Engineer: The target is a helix-turn-helix transcriptional regulator from Chloroflexota.

Target sequence: MSVQIIKEGGVPAYAVMPYDEYLHLLGKIEDAEDIQEANEIRARIERGEEEMIPASLMRALVNGERPLRLWREYRGLTLQTLADRVGISKSYLSQIETGDRDGSIDVMKRLAAALDVSLDDII

Starting minibinder: MTYAELFDRYFDKIENSPDEAERELKRLLAEEQNPQARYLIRSMLRLVRFVKNPGYPPGYFTFKFRYFGAPQ

A model of the two together, with the target as the first chain:
């Protein structure tokens, strides 16, 4: 890496390098950040703070299928059973799953708790 | 390109040829200047690197990388 230092008042102020070397350096920083993030997620799994899921469920979630329905079905719960646990009607839960109606923040928190997922996993 | 399209393109390579998937994604990232596209590629790279670590059952992922790749 070739770097030219420009000083102001005897103190280093600027560094100049070829643009392609600058891009290479940025790429290395991004690479290190991404590796660290992957390791942090792995550490959370080892501590029981993160759940691994089957590739088929991951694919369904990524493809934009309704996350609340996907998690309910993955947990093996019927609409009626989940609605009963949360204290809402089956009809209201169905409307939240299809997006026909928004659940209140309190209802969504109770749904996440009943499904043993975070709120972010179902919104 | 969306995260879903990128994930579908590399779905089989993530587990079967993760080194190849990583090399291809790094090449794509080096050429991409659009910040949203770069974010999606980096999210996929994080997933590939997660899968490459030993000790996890085949066919299992964490969907946190999907969340980081969501469109803005």
């Amino acid at each position: 890496m070739s770097v030219q230092i420009i000083k102001e008042g005897g103190v280093p102020a600027y560094a100049v390098m070829p643009y392609d070397e600058y891009l290479h350096l940025l790429g290395k920083i991004e690479d290190a950040e991404d590796i660290q993030e992957a390791n942090e997620i792995r550490a959370r799994i080892e501590r029981g703070e993160e759940e691994m899921i089957p590739a088929s469920l991951m694919r369904a979630l990524v493809n934009g299928e309704r996350p609340l329905r996907l998690w309910r079905e993955y947990r093996g719960l019927t609409l009626q059973t989940l609605a009963d646990r949360v204290g809402i009607s089956k009809s209201y839960l169905s409307q939240i799953e299809t997006g026909d109606r928004d659940g209140s923040i309190d209802v969504m928190k109770r749904l996440a708790a009943a499904l043993d997922v975070s709120l972010d996993d179902i919104i | 390109m969306t995260y879903a399209e990128l994930f579908d393109r590399y779905f089989d390579k993530i587990e079967n040829s993760p080194d190849e998937a990583e090399r291809e994604l790094k090449r794509l990232l080096a050429e991409e200047q659009n910040p949203q596209a770069r974010y999606l590629i980096r999210s996929m790279l994080r997933l590939v690197r997660f899968v490459k670590n030993p000790g996890y059952p085949p066919g299992y992922f964490t969907f946190k990388f999907r969340y980081f790749g969501a469109p803005q």

Analyst: Every structure and outcome here comes from computational prediction, with nothing measured in an assay.

Engineer: What would you expect F68N to do to binding, if anything?

Analyst: Probably nothing. Neither residue makes a steady target contact from this loop position, and losing the contact between binder T62 and target I41 has little apparent cost. The starting design remains the template, the best so far, on which each new design is built.

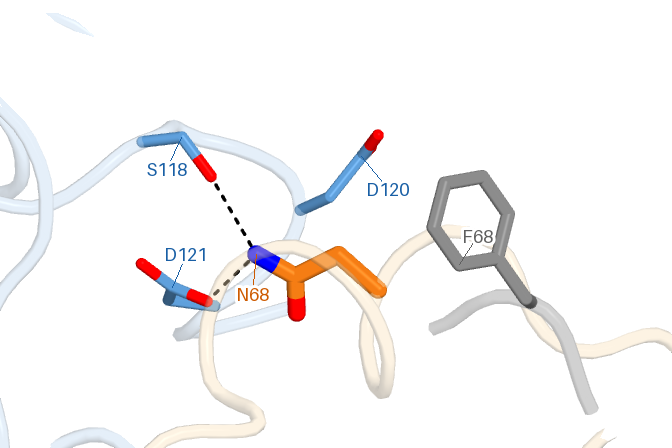
F68N near target S118, D120 and D121, with the old binder laid onto the new pose, the old side chain gray, the new one orange and target residues blue. The close-ups each come from a single predicted structure, whose polar contacts are dashed; a bond that most other predictions lack is treated as absent in the text.

Engineer: Rate G59E as positive, negative or null for affinity.

Analyst: Negative, most likely. Binder G59, in the loop just before the strand, forms a backbone hydrogen bond with target A55, and the variant has no confident pose. Glycine may allow a bend or close approach that glutamate cannot. We keep glycine.

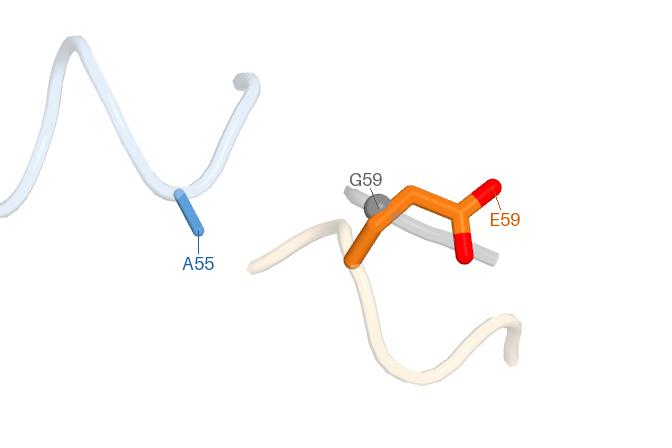
G59E with target A55.

Engineer: Does F50L with F61Y strengthen or weaken the complex?

Analyst: Neither, in the prediction. In the binder's third helix, F50 touches target R42, I45 and M52, with a backbone hydrogen bond to R42. Leucine gives up that bond and trades M52 for I41. On the strand, Y61 keeps the backbone bond to target I53 and the packing against A55 and M58. Neither substitution is kept.

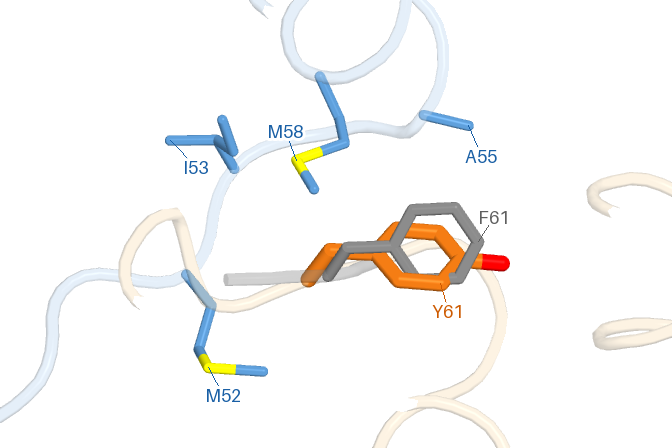
F61Y with target M52, I53, A55 and M58.

Engineer: Is it true, as a colleague thinks, that the design with A4E and R66E binds more poorly than the template?

Analyst: Yes, it is predicted to, and its pose is uncertain. Binder A4, in the first helix, rests against target V62, while R66 is a loop residue without a steady contact. Glutamate could be awkward beside that valine, or the added negative charge could repel this acidic target. I cannot separate the substitutions, and both are dropped.

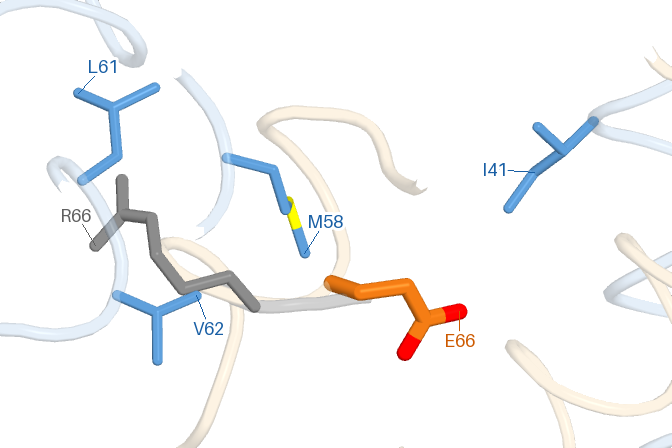
R66E laid onto the earlier design's pose, with target I41, M58, L61 and V62.

Engineer: What do you expect from F50V?

Analyst: Probably stronger binding. Valine leaves phenylalanine's partners, target R42, I45 and M52, and settles against A38 and I41. Binder R46 gains a salt bridge to target E37 and A4 reaches target N63, although F7 loses target V62. A compact, branched side chain may let the helices seat together better. This becomes the template.

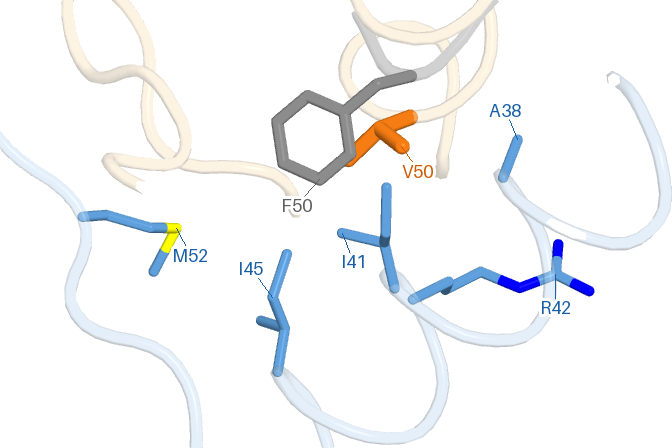
F50V with target A38, I41, R42, I45 and M52.

Engineer: How do you rate F7Y with K64H for affinity?

Analyst: Null, most likely. In the first helix, Y7 retains phenylalanine's contacts with target M58 and R59 and adds V62. In the loop, K64 touches target E50 but lies near the like charge of R44. Histidine instead hydrogen bonds to R44, makes a backbone bond with E50 and touches I41. These contacts bring no net gain, so the template stands.

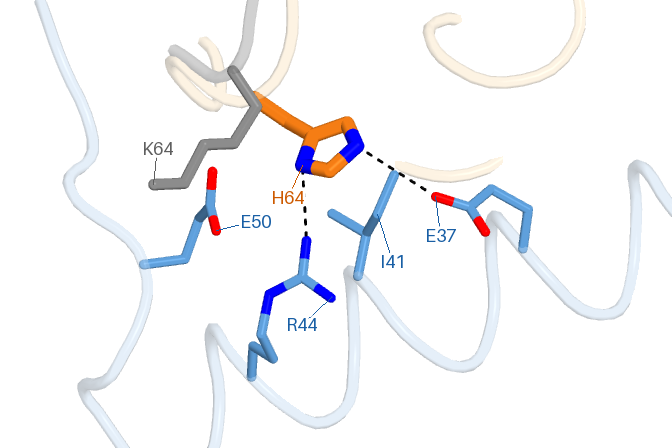
K64H with target E37, I41, R44 and E50.

Engineer: Do R46I and F61M together strengthen or weaken the complex?

Analyst: They strengthen it, according to the prediction. Isoleucine gives up the salt bridges from the third helix to target D34 and E37, but still lies against both and adds A38. Methionine preserves the strand's contacts with target I53, A55 and M58. Elsewhere, binder F7 regains target V62, D8 hydrogen bonds to target N63, and R49 makes a backbone bond to target R42. Closer nonpolar packing may outweigh the salt bridges, though neither substitution can take the credit alone. Both enter the template.

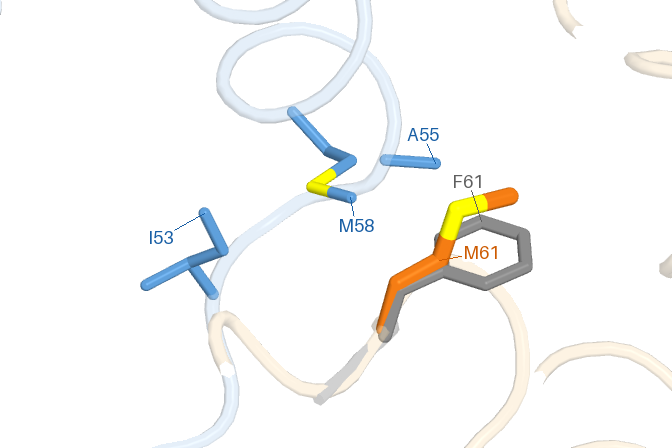
F61M with target I53, A55 and M58.

Engineer: Would the design with V50Y and Y67R bind more poorly than the template?

Analyst: Yes, far more poorly in the prediction. Y50 abandons target A38 and I41 for R42, I45 and M52, where phenylalanine used to sit. Binder Y67, in the loop, touches target D120 and D121 and hydrogen bonds to the D121 backbone, whereas arginine finds no steady partner. The new bonds from binder D8 and R49 disappear, as does M61's contact with target M58. The bulky ring may undo valine's fit, but either substitution could contribute. Neither is kept.

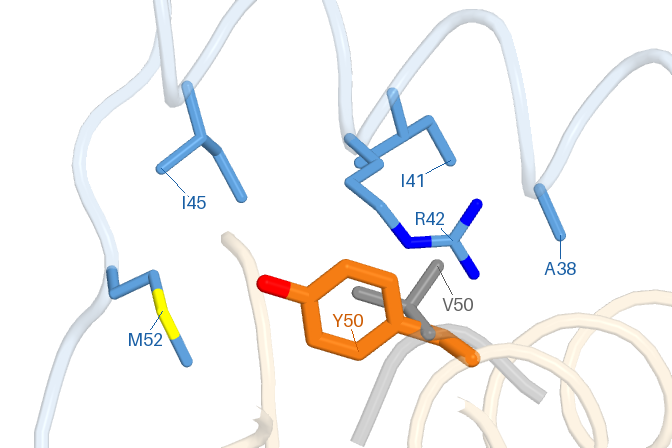
V50Y with target A38, I41, R42, I45 and M52.

Engineer: What should D8N with V50I do to binding?

Analyst: Probably nothing. Isoleucine sits against target A38 and I41 just as valine does, suggesting room for a slightly larger branched side chain. In the first helix, N8 replaces the salt bridge to target R59 with a hydrogen bond and still bonds to N63. The template is unchanged.

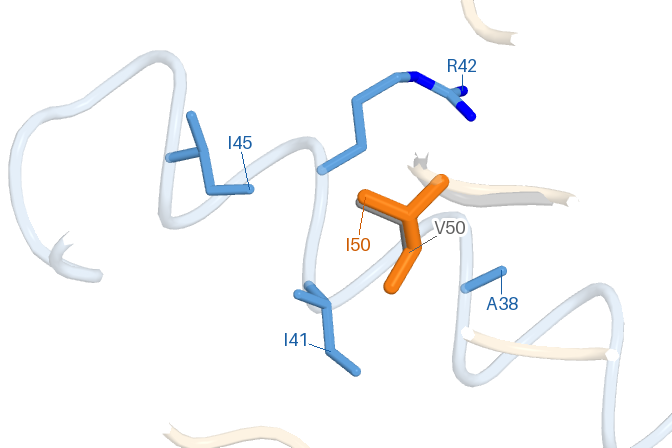
V50I with target A38, I41, R42 and I45.

Engineer: Is Y67N positive, negative or null for affinity?

Analyst: Positive, most likely. Asparagine loses tyrosine's contacts with target D120 and D121 and makes no steady ones of its own, so local contacts do not explain the gain. Binder T62 now reaches target I45 and E50, while F63 leaves target I53, which may mean the strand and loop settle differently. It also suggests that losing tyrosine was not in itself the trouble with Y67R. N67 joins the template.

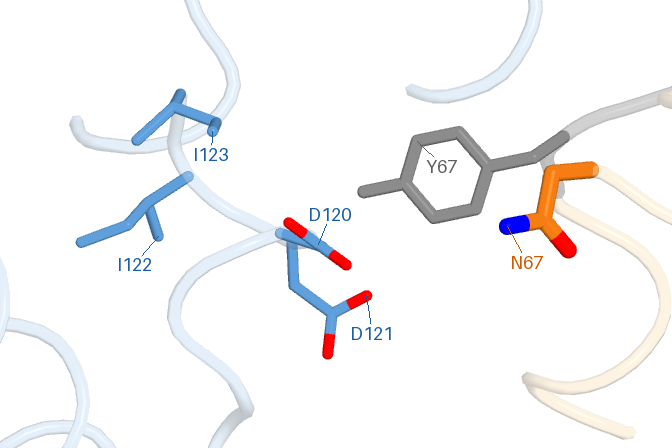
Y67N with target D120, D121, I122 and I123.

Engineer: Does D8N alone strengthen or weaken the complex?

Analyst: It is predicted to do neither. Asparagine again hydrogen bonds to target R59 and N63, while binder A4 loses target V62. A polar partner seems sufficient here, even without the salt bridge. D8 stays.

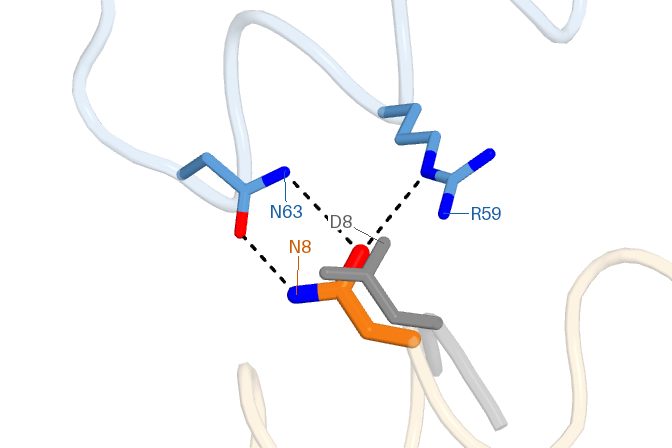
D8N with target R59 and N63.

Engineer: My colleague thinks the K64R variant binds more poorly than the template. Does it?

Analyst: No, predicted binding is comparable. Both side chains touch target I41. Arginine adds a salt bridge to target E50 but also comes near the positive R44, so attraction and repulsion may cancel. We keep lysine.

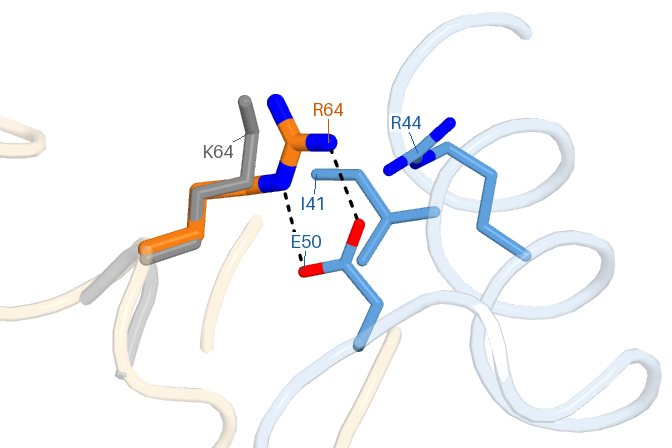
K64R with target I41, R44 and E50.

Engineer: What effect would you expect from T62E?

Analyst: Probably much weaker binding. On the strand, T62 lies against target I45 and E50 and hydrogen bonds to E50. Glutamate loses all this and only grazes I53. The backbone bond between binder F63 and target E51 also goes, along with loop contacts to target M58 and I41. A negative charge near target E50 and E51 plausibly pushes this segment out of place. The substitution is dropped.

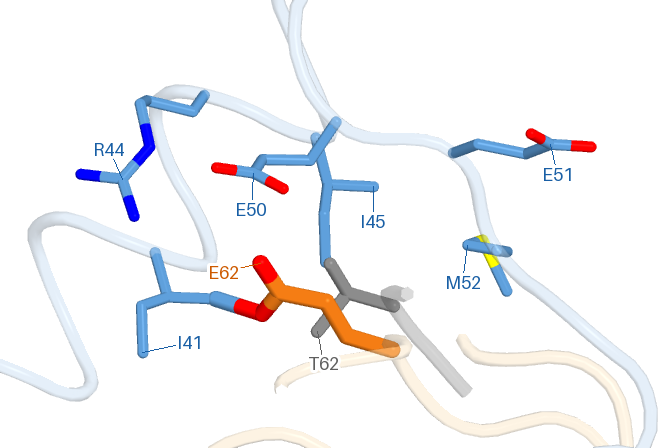
T62E with target I41, R44, I45, E50, E51 and M52.

Engineer: Rate T62P with F63A for affinity.

Analyst: Positive, most likely. Proline rests against target E50 and M52, without threonine's hydrogen bond. A63 keeps the backbone bond to target E51 and touches E51 and I53, giving up phenylalanine's contacts with L61, W71 and D121. Binder R66 now reaches target W71, K64 touches target E50, and F65 touches target I41. Proline may stiffen the strand's end while alanine makes room for the loop, but their contributions cannot be separated. Both go into the template.

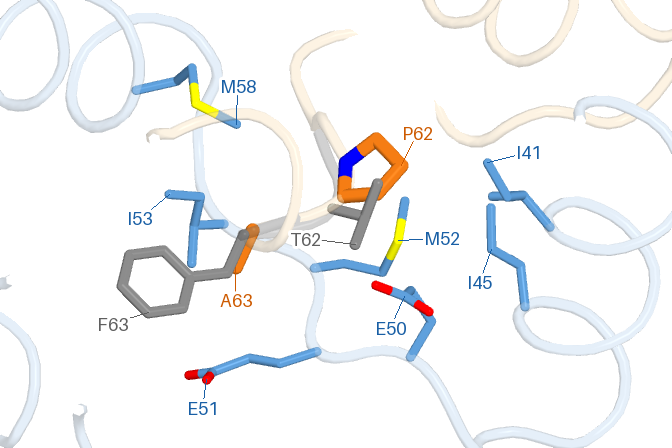
T62P and F63A with target I41, I45, E50, E51, M52, I53 and M58.

Engineer: Does N53K strengthen or weaken the complex?

Analyst: Neither, as modelled. This loop residue touches target R42 whether it is asparagine or lysine, and the added positive charge has no evident cost. The template keeps asparagine.

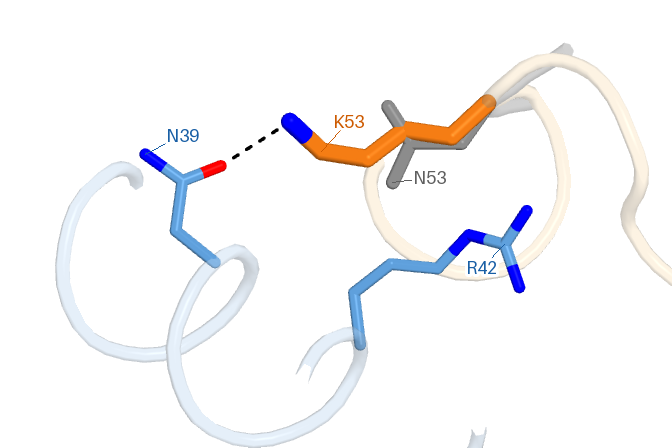
N53K with target N39 and R42.

Engineer: Is it true that the design with L29Y and R42L binds more poorly than the template?

Analyst: Yes, the prediction is weaker. In the second helix, L29 only brushes target E30, while tyrosine lies against G27 and E30 and hydrogen bonds to E30. In the third helix, binder R42 forms salt bridges with target E30, E33 and D34. Leucine still touches E30 and D34 but cannot pair with their charges. Binder R49 gains a salt bridge to target D34, while P62 and K64 lose target E50. Removing arginine from that acidic patch is the likelier cause, though it is not isolated. Neither substitution is kept.

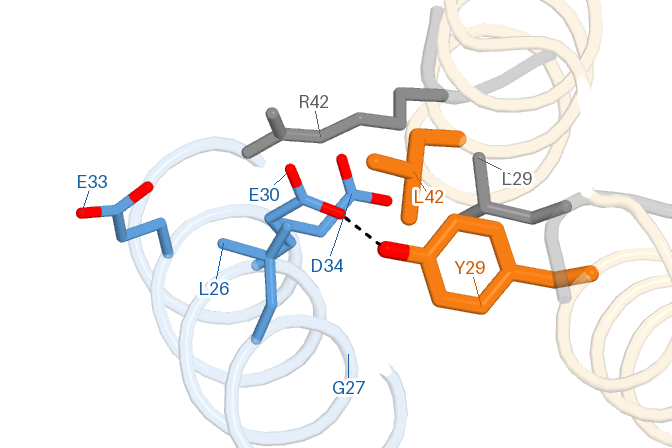
R42L and L29Y with target L26, G27, E30, E33 and D34.

Engineer: What would D8E do to the strength of binding?

Analyst: Probably nothing. Glutamate preserves the salt bridge to target R59 and the hydrogen bond to N63, and adds packing against R59, while binder A4 loses target N63. The longer side chain seems to do the same job, and D8 stays.

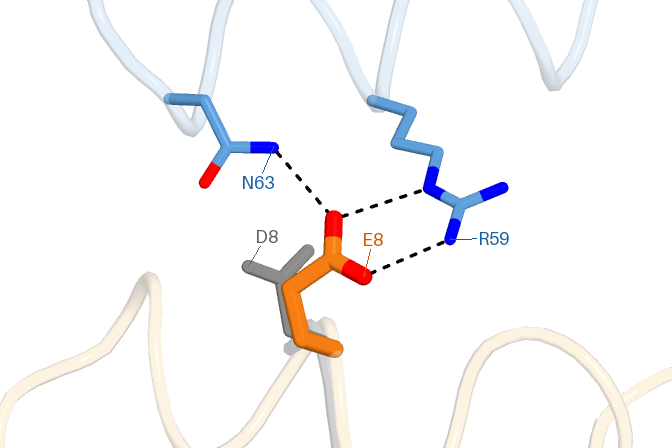
D8E with target R59 and N63.

Engineer: How do you rate R38V with F68V for affinity?

Analyst: Null, most likely. V38, in the third helix, loses the salt bridge to target E30, while loop position 68 has no steady contact before or after. Binder R42 gains a hydrogen bond to the backbone of target E30, which may compensate. The template stands.

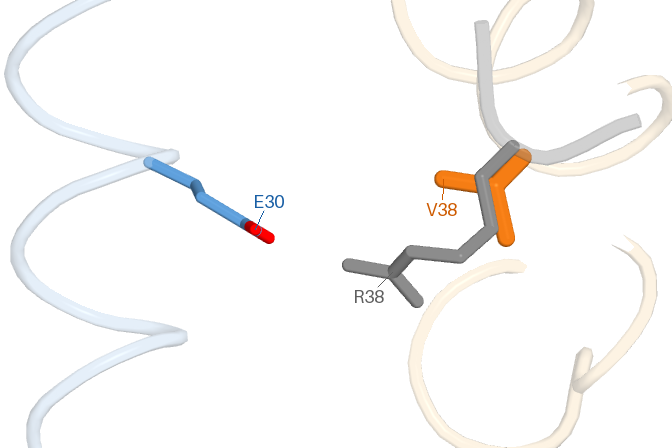
R38V with target E30.

Engineer: Which design is best overall?

Analyst: The one carrying R46I, F50V, F61M, T62P, F63A and Y67N. It is predicted to bind far better than the starting design, with a confident interface.

Its sequence: MTYAELFDRYFDKIENSPDEAERELKRLLAEEQNPQARYLIRSMLILVRVVKNPGYPPGYMPAKFRNFGAPQ

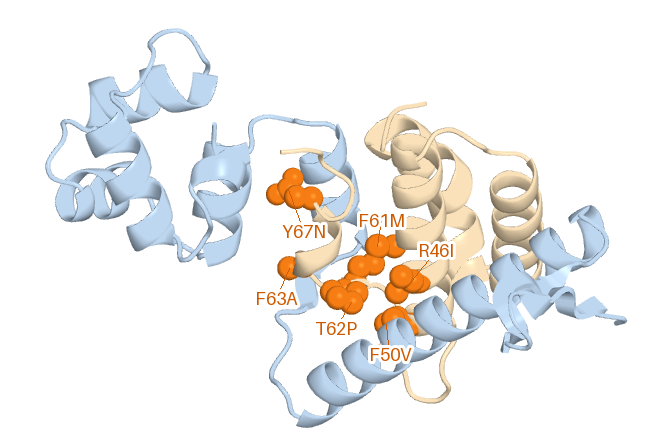
The final complex, with the target pale blue, the binder pale orange and side chains that differ from the start as orange spheres.

Engineer: What does this target want from a binder?

Analyst: In the third helix, the predictions favor compact, branched nonpolar residues against target A38 and I41: valine or isoleucine at binder position 50, and isoleucine at 46, though that arrives only alongside M61. They favor keeping binder R42 against target E30, E33 and D34, while R38 appears dispensable.

Along the strand, they favor backbone pairing from binder positions 59, 61 and 63 to target A55, I53 and E51. That goes with glycine at 59, methionine or an aromatic at 61, and proline and alanine together at 62 and 63. In the following loop, asparagine is preferred to tyrosine at 67, and in the final model both N67 and R66 engage target D121.

In the first helix, binder Y3, A4, F7 and F11 cover target A55, M58, R59 and V62, and position 8 accepts aspartate, glutamate or asparagine facing target R59 and N63. The predictions argue against glutamate at binder position 59 or 62 and, less certainly, against glutamates at 4 and 66 together, a bulky ring at 50, or leucine at 42.